Researcher: The surface this nanobody covers is a stretch of strands and neighbouring loops on the MD-2-related lipid-recognition domain-containing protein of Trichomonas vaginalis.

The target: MFSFLLFLTAAEGGEQFVKTQYKQCPGQTKQYFQIKKFEIYHPLDTRGMNLVIQLIAELNHKVQEPYLEVQLINSRIPFQRLLDPLCRPGILICPASFSQVVYGVQIPVPPTLPVGNYNIRLIFRERNDRLACYEAPINVKDLDIEKLHREEYDKWERQELEALHDESEDVE

The starting nanobody: EVQLVESGGGQVETGGSLRLSCQASGSTSGININAWFRQRPGKEREFVATIVKTDNYTTYGSSVKGRFTISRDNAKSTVYLQMNSLKPEDTAVYYCYALAGSVQSWGQGTQVTVSS

Predicted structure:
């Protein structure tokens, strides 16, 4: 825990969201929520850290009390699962129809999660109905978070040094 | 934490224009999504517009699309809402919103009043 906090402090200066490829889940018929923006924070998606997900979706049907199920899943089983009500200020005022949804959540990545390919699955639900379902790939690797932090720090440092050079060029 | 302060509210005639500003301070580098919400008299707070920092993607509530434009100035940490062709139905308290990771921040709100 303590060492992760030190790395997070160094990485926070390089935080960013990356547009992710996503698709509708196989077999999904209803599309009451249509995702317009789906971003995952990748430098922090290593084991033992929180994966940050942000999305914007359009609601195009009347709903009463929808919630979102977020899964970290391979082809067979979920390794992490979160249920989150959507009827909250800044997300959705319920009952609702024809609205925009702005949503952010953290989902923990288990420290023992095997290296490999996974999906983040987003299932919009109301009672027993699946109102929409989307999934996006994520790759869990061993070697990369310290390297990414180093590379982002080196980029930041180079940019600061270049800014200082630009200021000195005006002396002549 | 992020602090948000709205400005630019006031009274304007139907058909007029007004520009709202939202100044962000504190830990602003983590903000990726900014938005405006509003609360009309006797109604619940509703979505107005949003802008995404990574690619400037924007979207609007159906009642304001084509009339309102959200924008941001990253150097000033400021988000704007340009409101054109204002109607009495646009009378509301307008709230600035920021989403950093999973954490929401709200401004205190600014009153917009559109007279007929």
């Amino acid at each position: 825990m303590f060492s992760f906090l030190l790395f997070l402090t160094a990485a926070e200066g390089g935080e960013q969201f990356v547009k992710t490829q996503y698709k509708q889940c196989p077999g999904q018929t209803k599309q009451y929520f249509q995702i317009k923006k789906f971003e995952i924070y990748h430098p922090l998606d290593t084991r033992g850290m929180n994966l940050v997900i942000q999305l914007i979706a359009e609601l195009n049907h009347k709903v009463q009390e929808p919630y979102l199920e977020v899964q970290l899943i391979n082809s067979r089983i979920p390794f992490q699962r979160l249920l989150d009500p959507l009827c909250r200020p800044g997300i959705l005022i319920c009952p609702a129809s024809f609205s925009q949804v702005v949503y952010g959540v953290q989902i923990p990545v288990p420290p023992t999660l095997p290296v490999g390919n996974y999906n983040i699955r987003l299932i919009f639900r109301e009672r027993n109905d699946r109102l929409a379902c989307y999934e996006a790939p994520i790759n869990v690797k061993d070697l990369d978070i310290e390297k990414l932090h180093r590379e982002e720090y080196d980029k930041w440092e180079r940019q600061e040094l270049e800014a200082l050079h630009d200021e000195s060029e005006d002396v002549e | 934490e992020v602090q948000l302060v709205e400005s630019g509210g006031g009274q304007v005639e139907t058909g007029g224009s007004l520009r709202l500003s939202c100044q962000a301070s504190g830990s602003t580098s983590g903000i990726n999504i900014n938005a405006w919400f509003r609360q009309r008299p006797g109604k619940e707070r509703e979505f107005v517009a949003t802008i995404v920092k990574t690619d400037n993607y924007t979207t609007y509530g159906s009642s304001v699309k084509g009339r309102f434009t959200i924008s941001r100035d990253n150097a000033k940490s400021t988000v704007y809402l340009q409101m054109n062709s204002l109607k009495p139905e646009d009378t509301a308290v307008y709230y600035c919103y920021a989403l950093a990771g999973s954490v929401q921040s709200w401004g205190q709100g600014t009153q917009v009043t559109v007279s007929s």

How are mutations judged?

Modeller: Every structure and outcome here is computed, with nothing measured at the bench. Numbering is sequential along each chain, without an antibody scheme.

Researcher: The first round pairs Leu99→His and Gly101→Ile in the binder's CDR3. What happens?

Modeller: Predicted affinity is far lower. Originally Leu99 rests against target Gln54, which also hydrogen-bonds to the backbone of binder Gly101. The variant cannot be placed reliably, and neither mutation can be blamed alone.

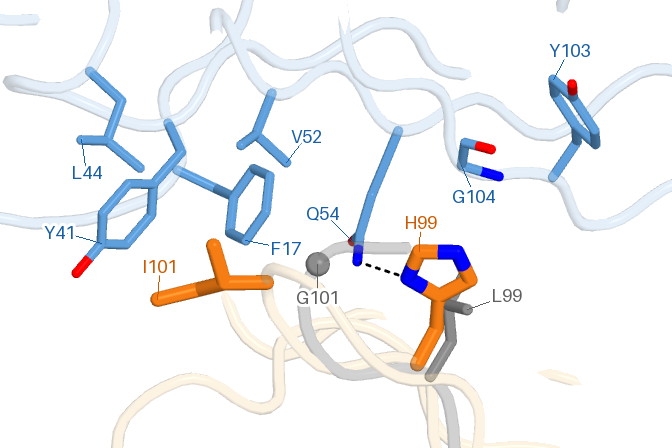
Leu99→His and Gly101→Ile near target Phe17 and Gln54, with old side chains gray, new ones orange and target residues blue. Throughout, dashed lines are the polar contacts of just the one model drawn; the text goes by what most predictions agree on, which may be fewer bonds.

Researcher: What about Ile33→Tyr in CDR1?

Modeller: It lowers predicted affinity sharply. Ile33 nestles against target Gln54, Ile56 and Val102. Tyrosine yields no dependable complex, perhaps because its ring is too bulky there.

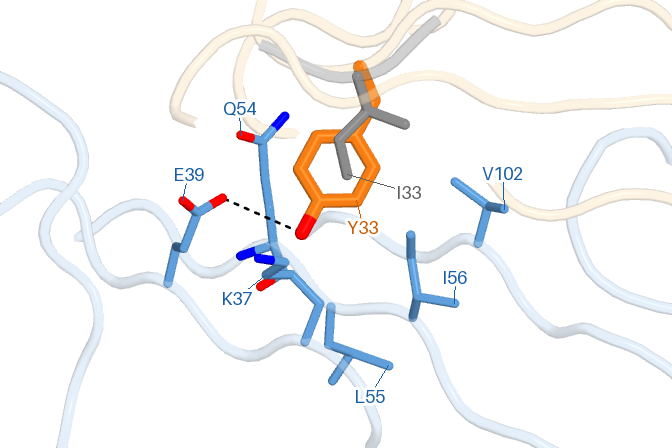
Ile33→Tyr beside target Gln54, Ile56 and Val102.

Researcher: And Ile33→Ala?

Modeller: Again predicted affinity is far lower, with no trustworthy pose. Alanine probably cannot reach isoleucine's partners, so this spot seems sensitive to size in both directions.

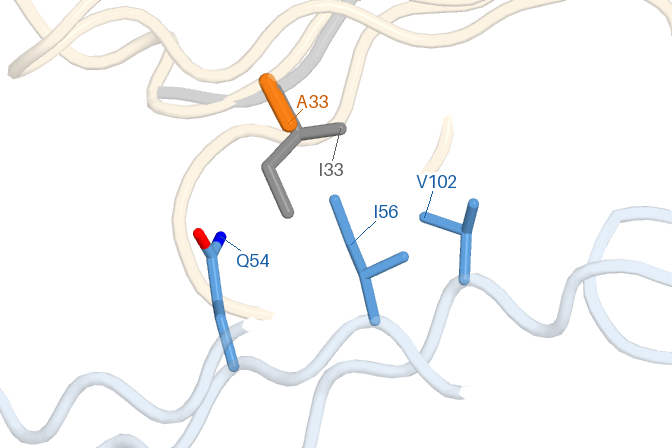
Ile33→Ala, overlaid on the earlier pose, with target Gln54, Ile56 and Val102.

Researcher: How does Leu99→Asn fare?

Modeller: Predicted affinity falls steeply. Leucine lies against target Gln54, whereas the asparagine variant's placement is uncertain. Glutamine has a hydrocarbon stem, which may explain why a nonpolar neighbour suits it.

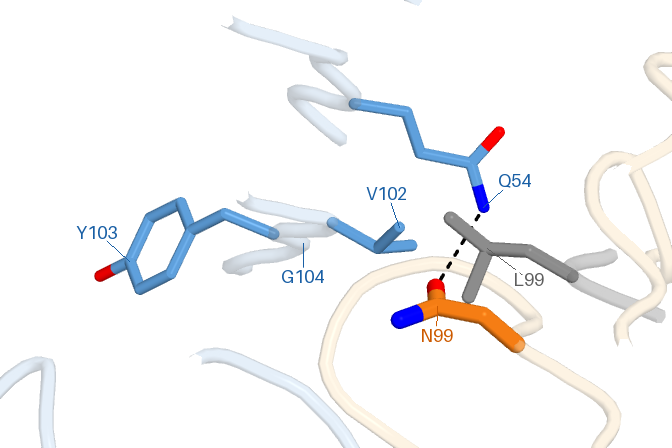
Leu99→Asn near target Gln54 and Tyr103.

Researcher: What does Gln104→Tyr do in CDR3?

Modeller: Predicted affinity is lower. Glutamine hydrogen-bonds to the backbone of target Pro89; tyrosine instead touches target Ile91 and bonds to the backbone of target Gly104. The original link to the loop appears more valuable.

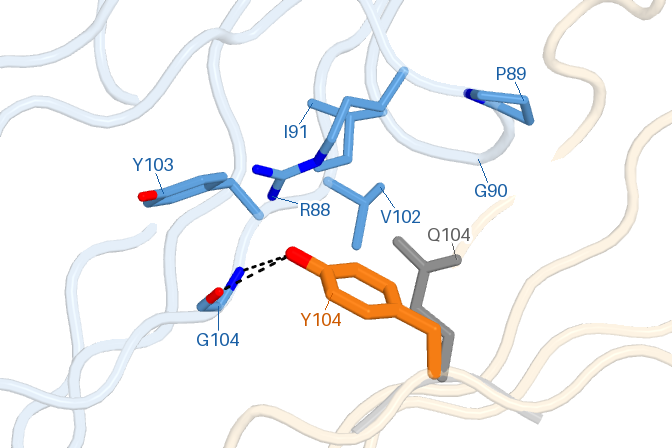
Gln104→Tyr with target Pro89, Ile91 and Gly104.

Researcher: And Asp55→Asn in CDR2 with Tyr97→Phe in CDR3?

Modeller: The pair gives much lower predicted affinity. Asp55 forms a salt bridge with target Lys37, despite sitting near target Glu39, and Tyr97 leans on target Val102. Losing the charge or the hydroxyl could matter, but there is no reliable pose to consult.

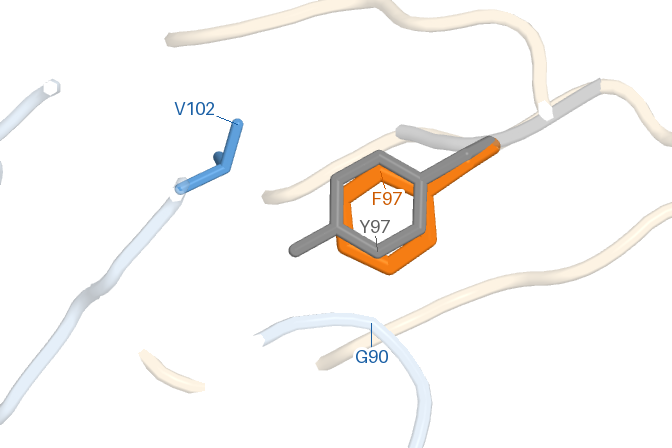
Tyr97→Phe, overlaid on the earlier pose, with target Gly90 and Val102.

Researcher: What of Tyr97→Val with Ser102→Asp, both in CDR3?

Modeller: Predicted affinity comes out lower. Val97 loses contact with target Val102, while Asp102 keeps serine's contacts with target Gly104 and Val105 and adds a hydrogen bond to target Gln106. Binder Gln104 also switches backbone partners, from target Pro89 to Gly90 and Val102. The new bonds apparently do not repay the losses.

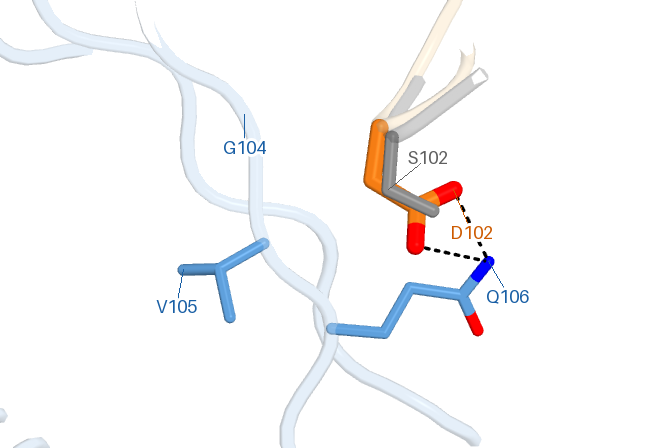
Ser102→Asp beside target Gly104, Val105 and Gln106.

Researcher: How about Thr59→Arg in CDR2?

Modeller: Predicted affinity is far lower, so the starting design remains the running best. Threonine touches and hydrogen-bonds to target Gln100. Arginine gives no credible complex; its length, or its charge near the target's lysines, may be responsible.

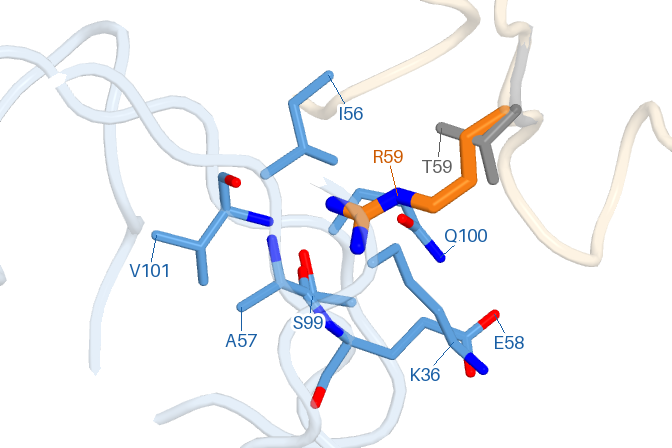
Thr59→Arg, overlaid on the earlier pose, with target Lys36, Ile56 and Gln100.

Researcher: And Thr59→Val with Gly101→Phe?

Modeller: Predicted affinity is far higher, and both enter the running best. Val59 stays against target Gln100 without the hydrogen bond. Phe101 keeps the backbone bond to target Gln54 and adds contacts with target Phe17, Tyr41 and Val52, plausibly burying a hydrophobic patch. Binder Tyr57 loses touch with target Ile56. This round alone cannot divide the credit.

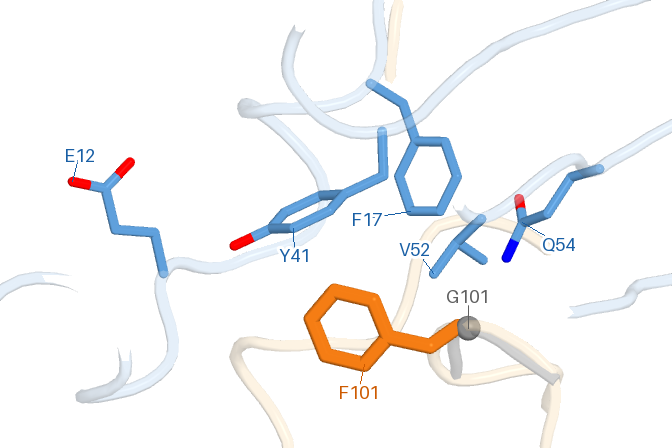
Gly101→Phe with target Phe17, Tyr41, Val52 and Gln54.

Researcher: What follows from Tyr57→Phe in CDR2?

Modeller: Higher predicted affinity, so it is carried forward. Either ring lies against target Lys36 and Lys37, and the contacts do not explain why removing the hydroxyl helps.

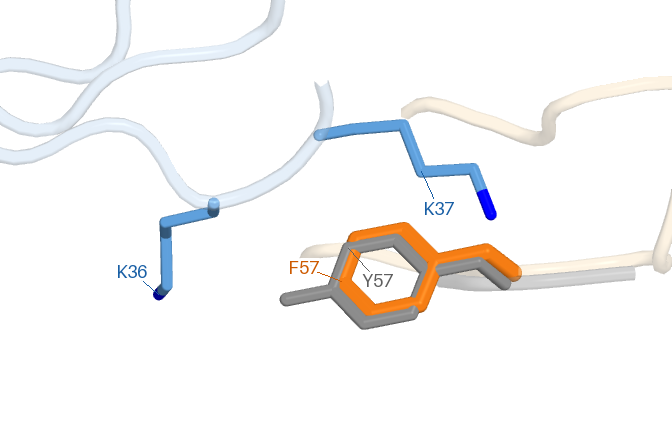
Tyr57→Phe beside target Lys36 and Lys37.

Researcher: And Leu99→Thr?

Modeller: Predicted affinity drops far below that of the running best. Leu99 meets target Gln54 through both packing and a backbone hydrogen bond, while the threonine variant has no dependable placement. As with asparagine, a shorter, more polar side chain seems a poor substitute.

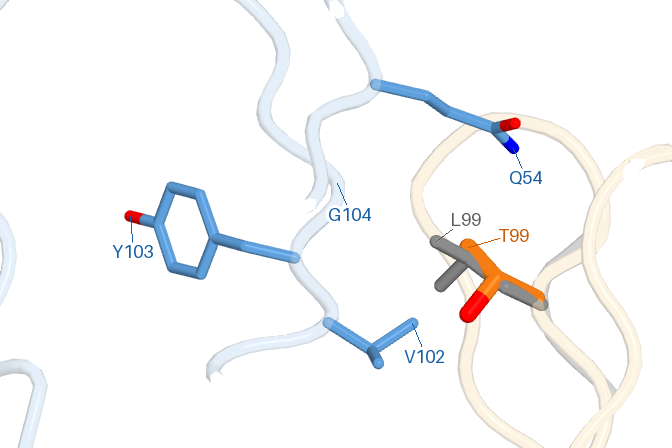
Leu99→Thr near target Gln54 and Val102.

Researcher: What does Phe101→Asn do?

Modeller: It lowers predicted affinity. The ring's contacts with target Phe17, Tyr41 and Val52 vanish, and the backbone bonds to target Gln106 instead of Gln54. A small amide presumably covers that greasy patch poorly.

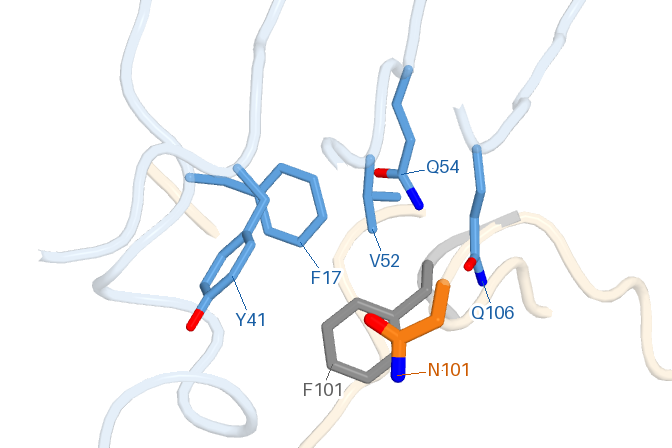
Phe101→Asn with target Phe17, Tyr41, Val52 and Gln106.

Researcher: And the reversion Phe101→Gly?

Modeller: Predicted affinity is lower here too. Glycine keeps the backbone bond to target Gln54 and gains one to target Glu12, but the ring's packing goes, as does binder Gln104's bond to target Pro89. This supports a contribution from phenylalanine itself.

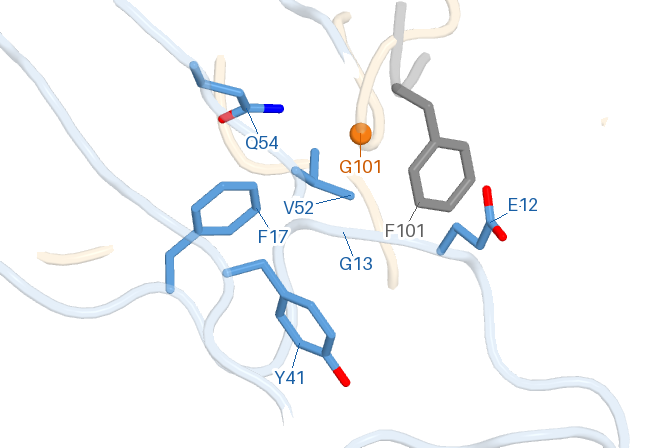
Phe101→Gly with target Glu12, Phe17, Tyr41 and Gln54.

Researcher: How does Gly30→Asn in CDR1 fare?

Modeller: Predicted affinity is about the same, and glycine stays. It only grazes target Phe17, and asparagine finds no lasting partner, as might be expected at the rim.

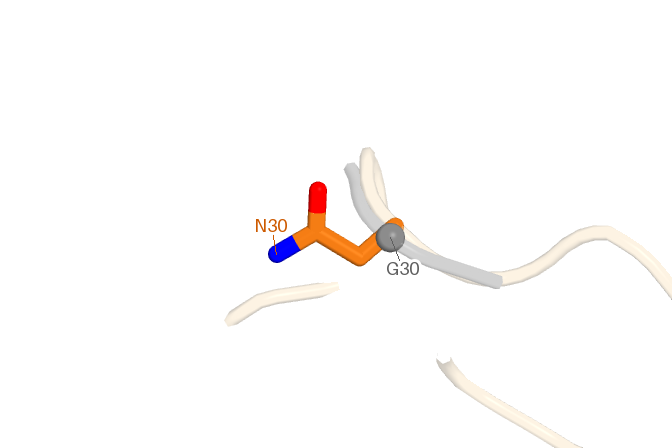
Gly30→Asn, with no target residue close enough to draw.

Researcher: What about Ser102→Gly?

Modeller: Predicted affinity is essentially unchanged, so serine remains. Its contacts with target Gly104, Val105 and Gln106 give way to a backbone bond with target Gln54. Binder Phe101 gains a backbone bond to target Gln106 but leaves target Val52, and binder Asn32 and Ile33 lose target Gln54. The exchanges may cancel out.

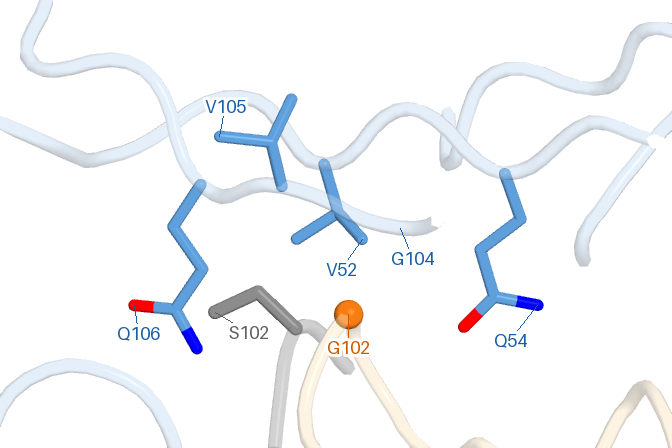
Ser102→Gly near target Gln54, Gly104, Val105 and Gln106.

Researcher: And the reversion Val59→Thr?

Modeller: That gives lower predicted affinity. Valine sits against target Gln100, whereas threonine now merely brushes it and target Ile56, without its earlier hydrogen bond. The two are similar in shape, so a methyl seems to suit this spot better than a hydroxyl.

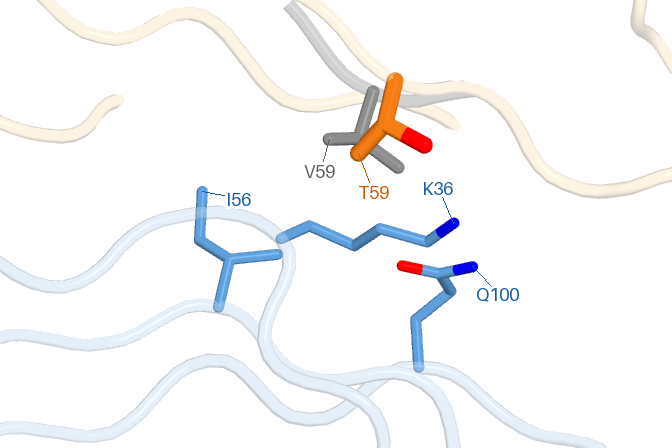
Val59→Thr beside target Ile56 and Gln100.

Researcher: What happens with Ala100→Val and Ser102→Ala in CDR3?

Modeller: Predicted affinity is higher, and both are kept. Neither residue at binder position 100 holds a steady target contact. Ala102 retains the packing against target Gly104 and Val105 but gives up serine's hydrogen bond to target Gln106. The contacts do not account for the gain, and neither mutation is isolated.

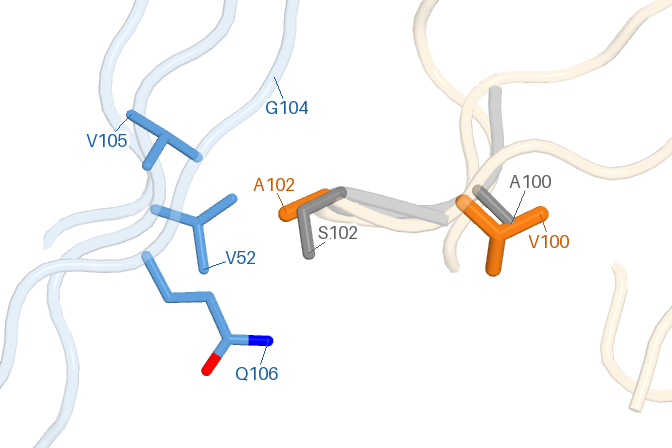
Ala100→Val and Ser102→Ala with target Val52, Gly104, Val105 and Gln106.

Researcher: Which design is best overall?

Modeller: The one carrying Tyr57→Phe, Thr59→Val, Ala100→Val, Gly101→Phe and Ser102→Ala. Its interface is confidently modelled, and its predicted affinity is far higher than the starting design's.

Its sequence: EVQLVESGGGQVETGGSLRLSCQASGSTSGININAWFRQRPGKEREFVATIVKTDNFTVYGSSVKGRFTISRDNAKSTVYLQMNSLKPEDTAVYYCYALVFAVQSWGQGTQVTVSS

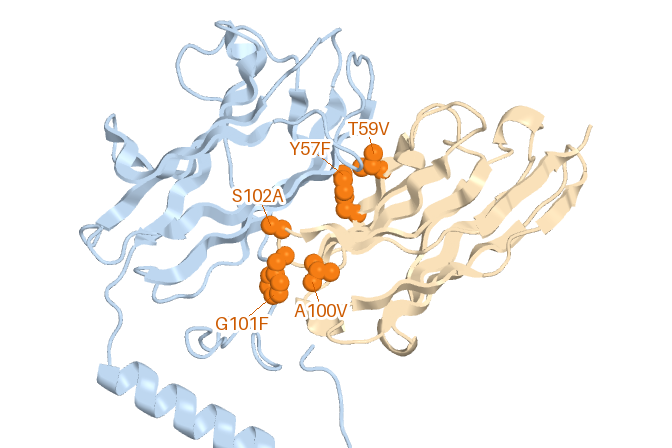
The final complex, with the target pale blue, the binder pale orange and side chains that differ from the start as orange spheres.

Researcher: So what does this target want from a binder?

Modeller: The predictions favor well-sized nonpolar side chains across its strands: Phe101 over target Phe17, Tyr41 and Val52, Ile33 and Leu99 around target Gln54, Val59 against target Gln100, and Phe57 along target Lys36 and Lys37. They also favor binder Val100 and Ala102 as a pair, and keeping Gln104 for its bond to the backbone of target Pro89. Binder Asp55 and Tyr97 seem worth keeping, though that evidence comes only from paired mutations.

They disfavor a much larger or smaller residue at binder position 33, shorter polar ones at 99, arginine at 59, tyrosine at 104 and removal of the ring at 101. A new hydrogen bond is no assurance of higher predicted affinity here, especially when packing is lost alongside it.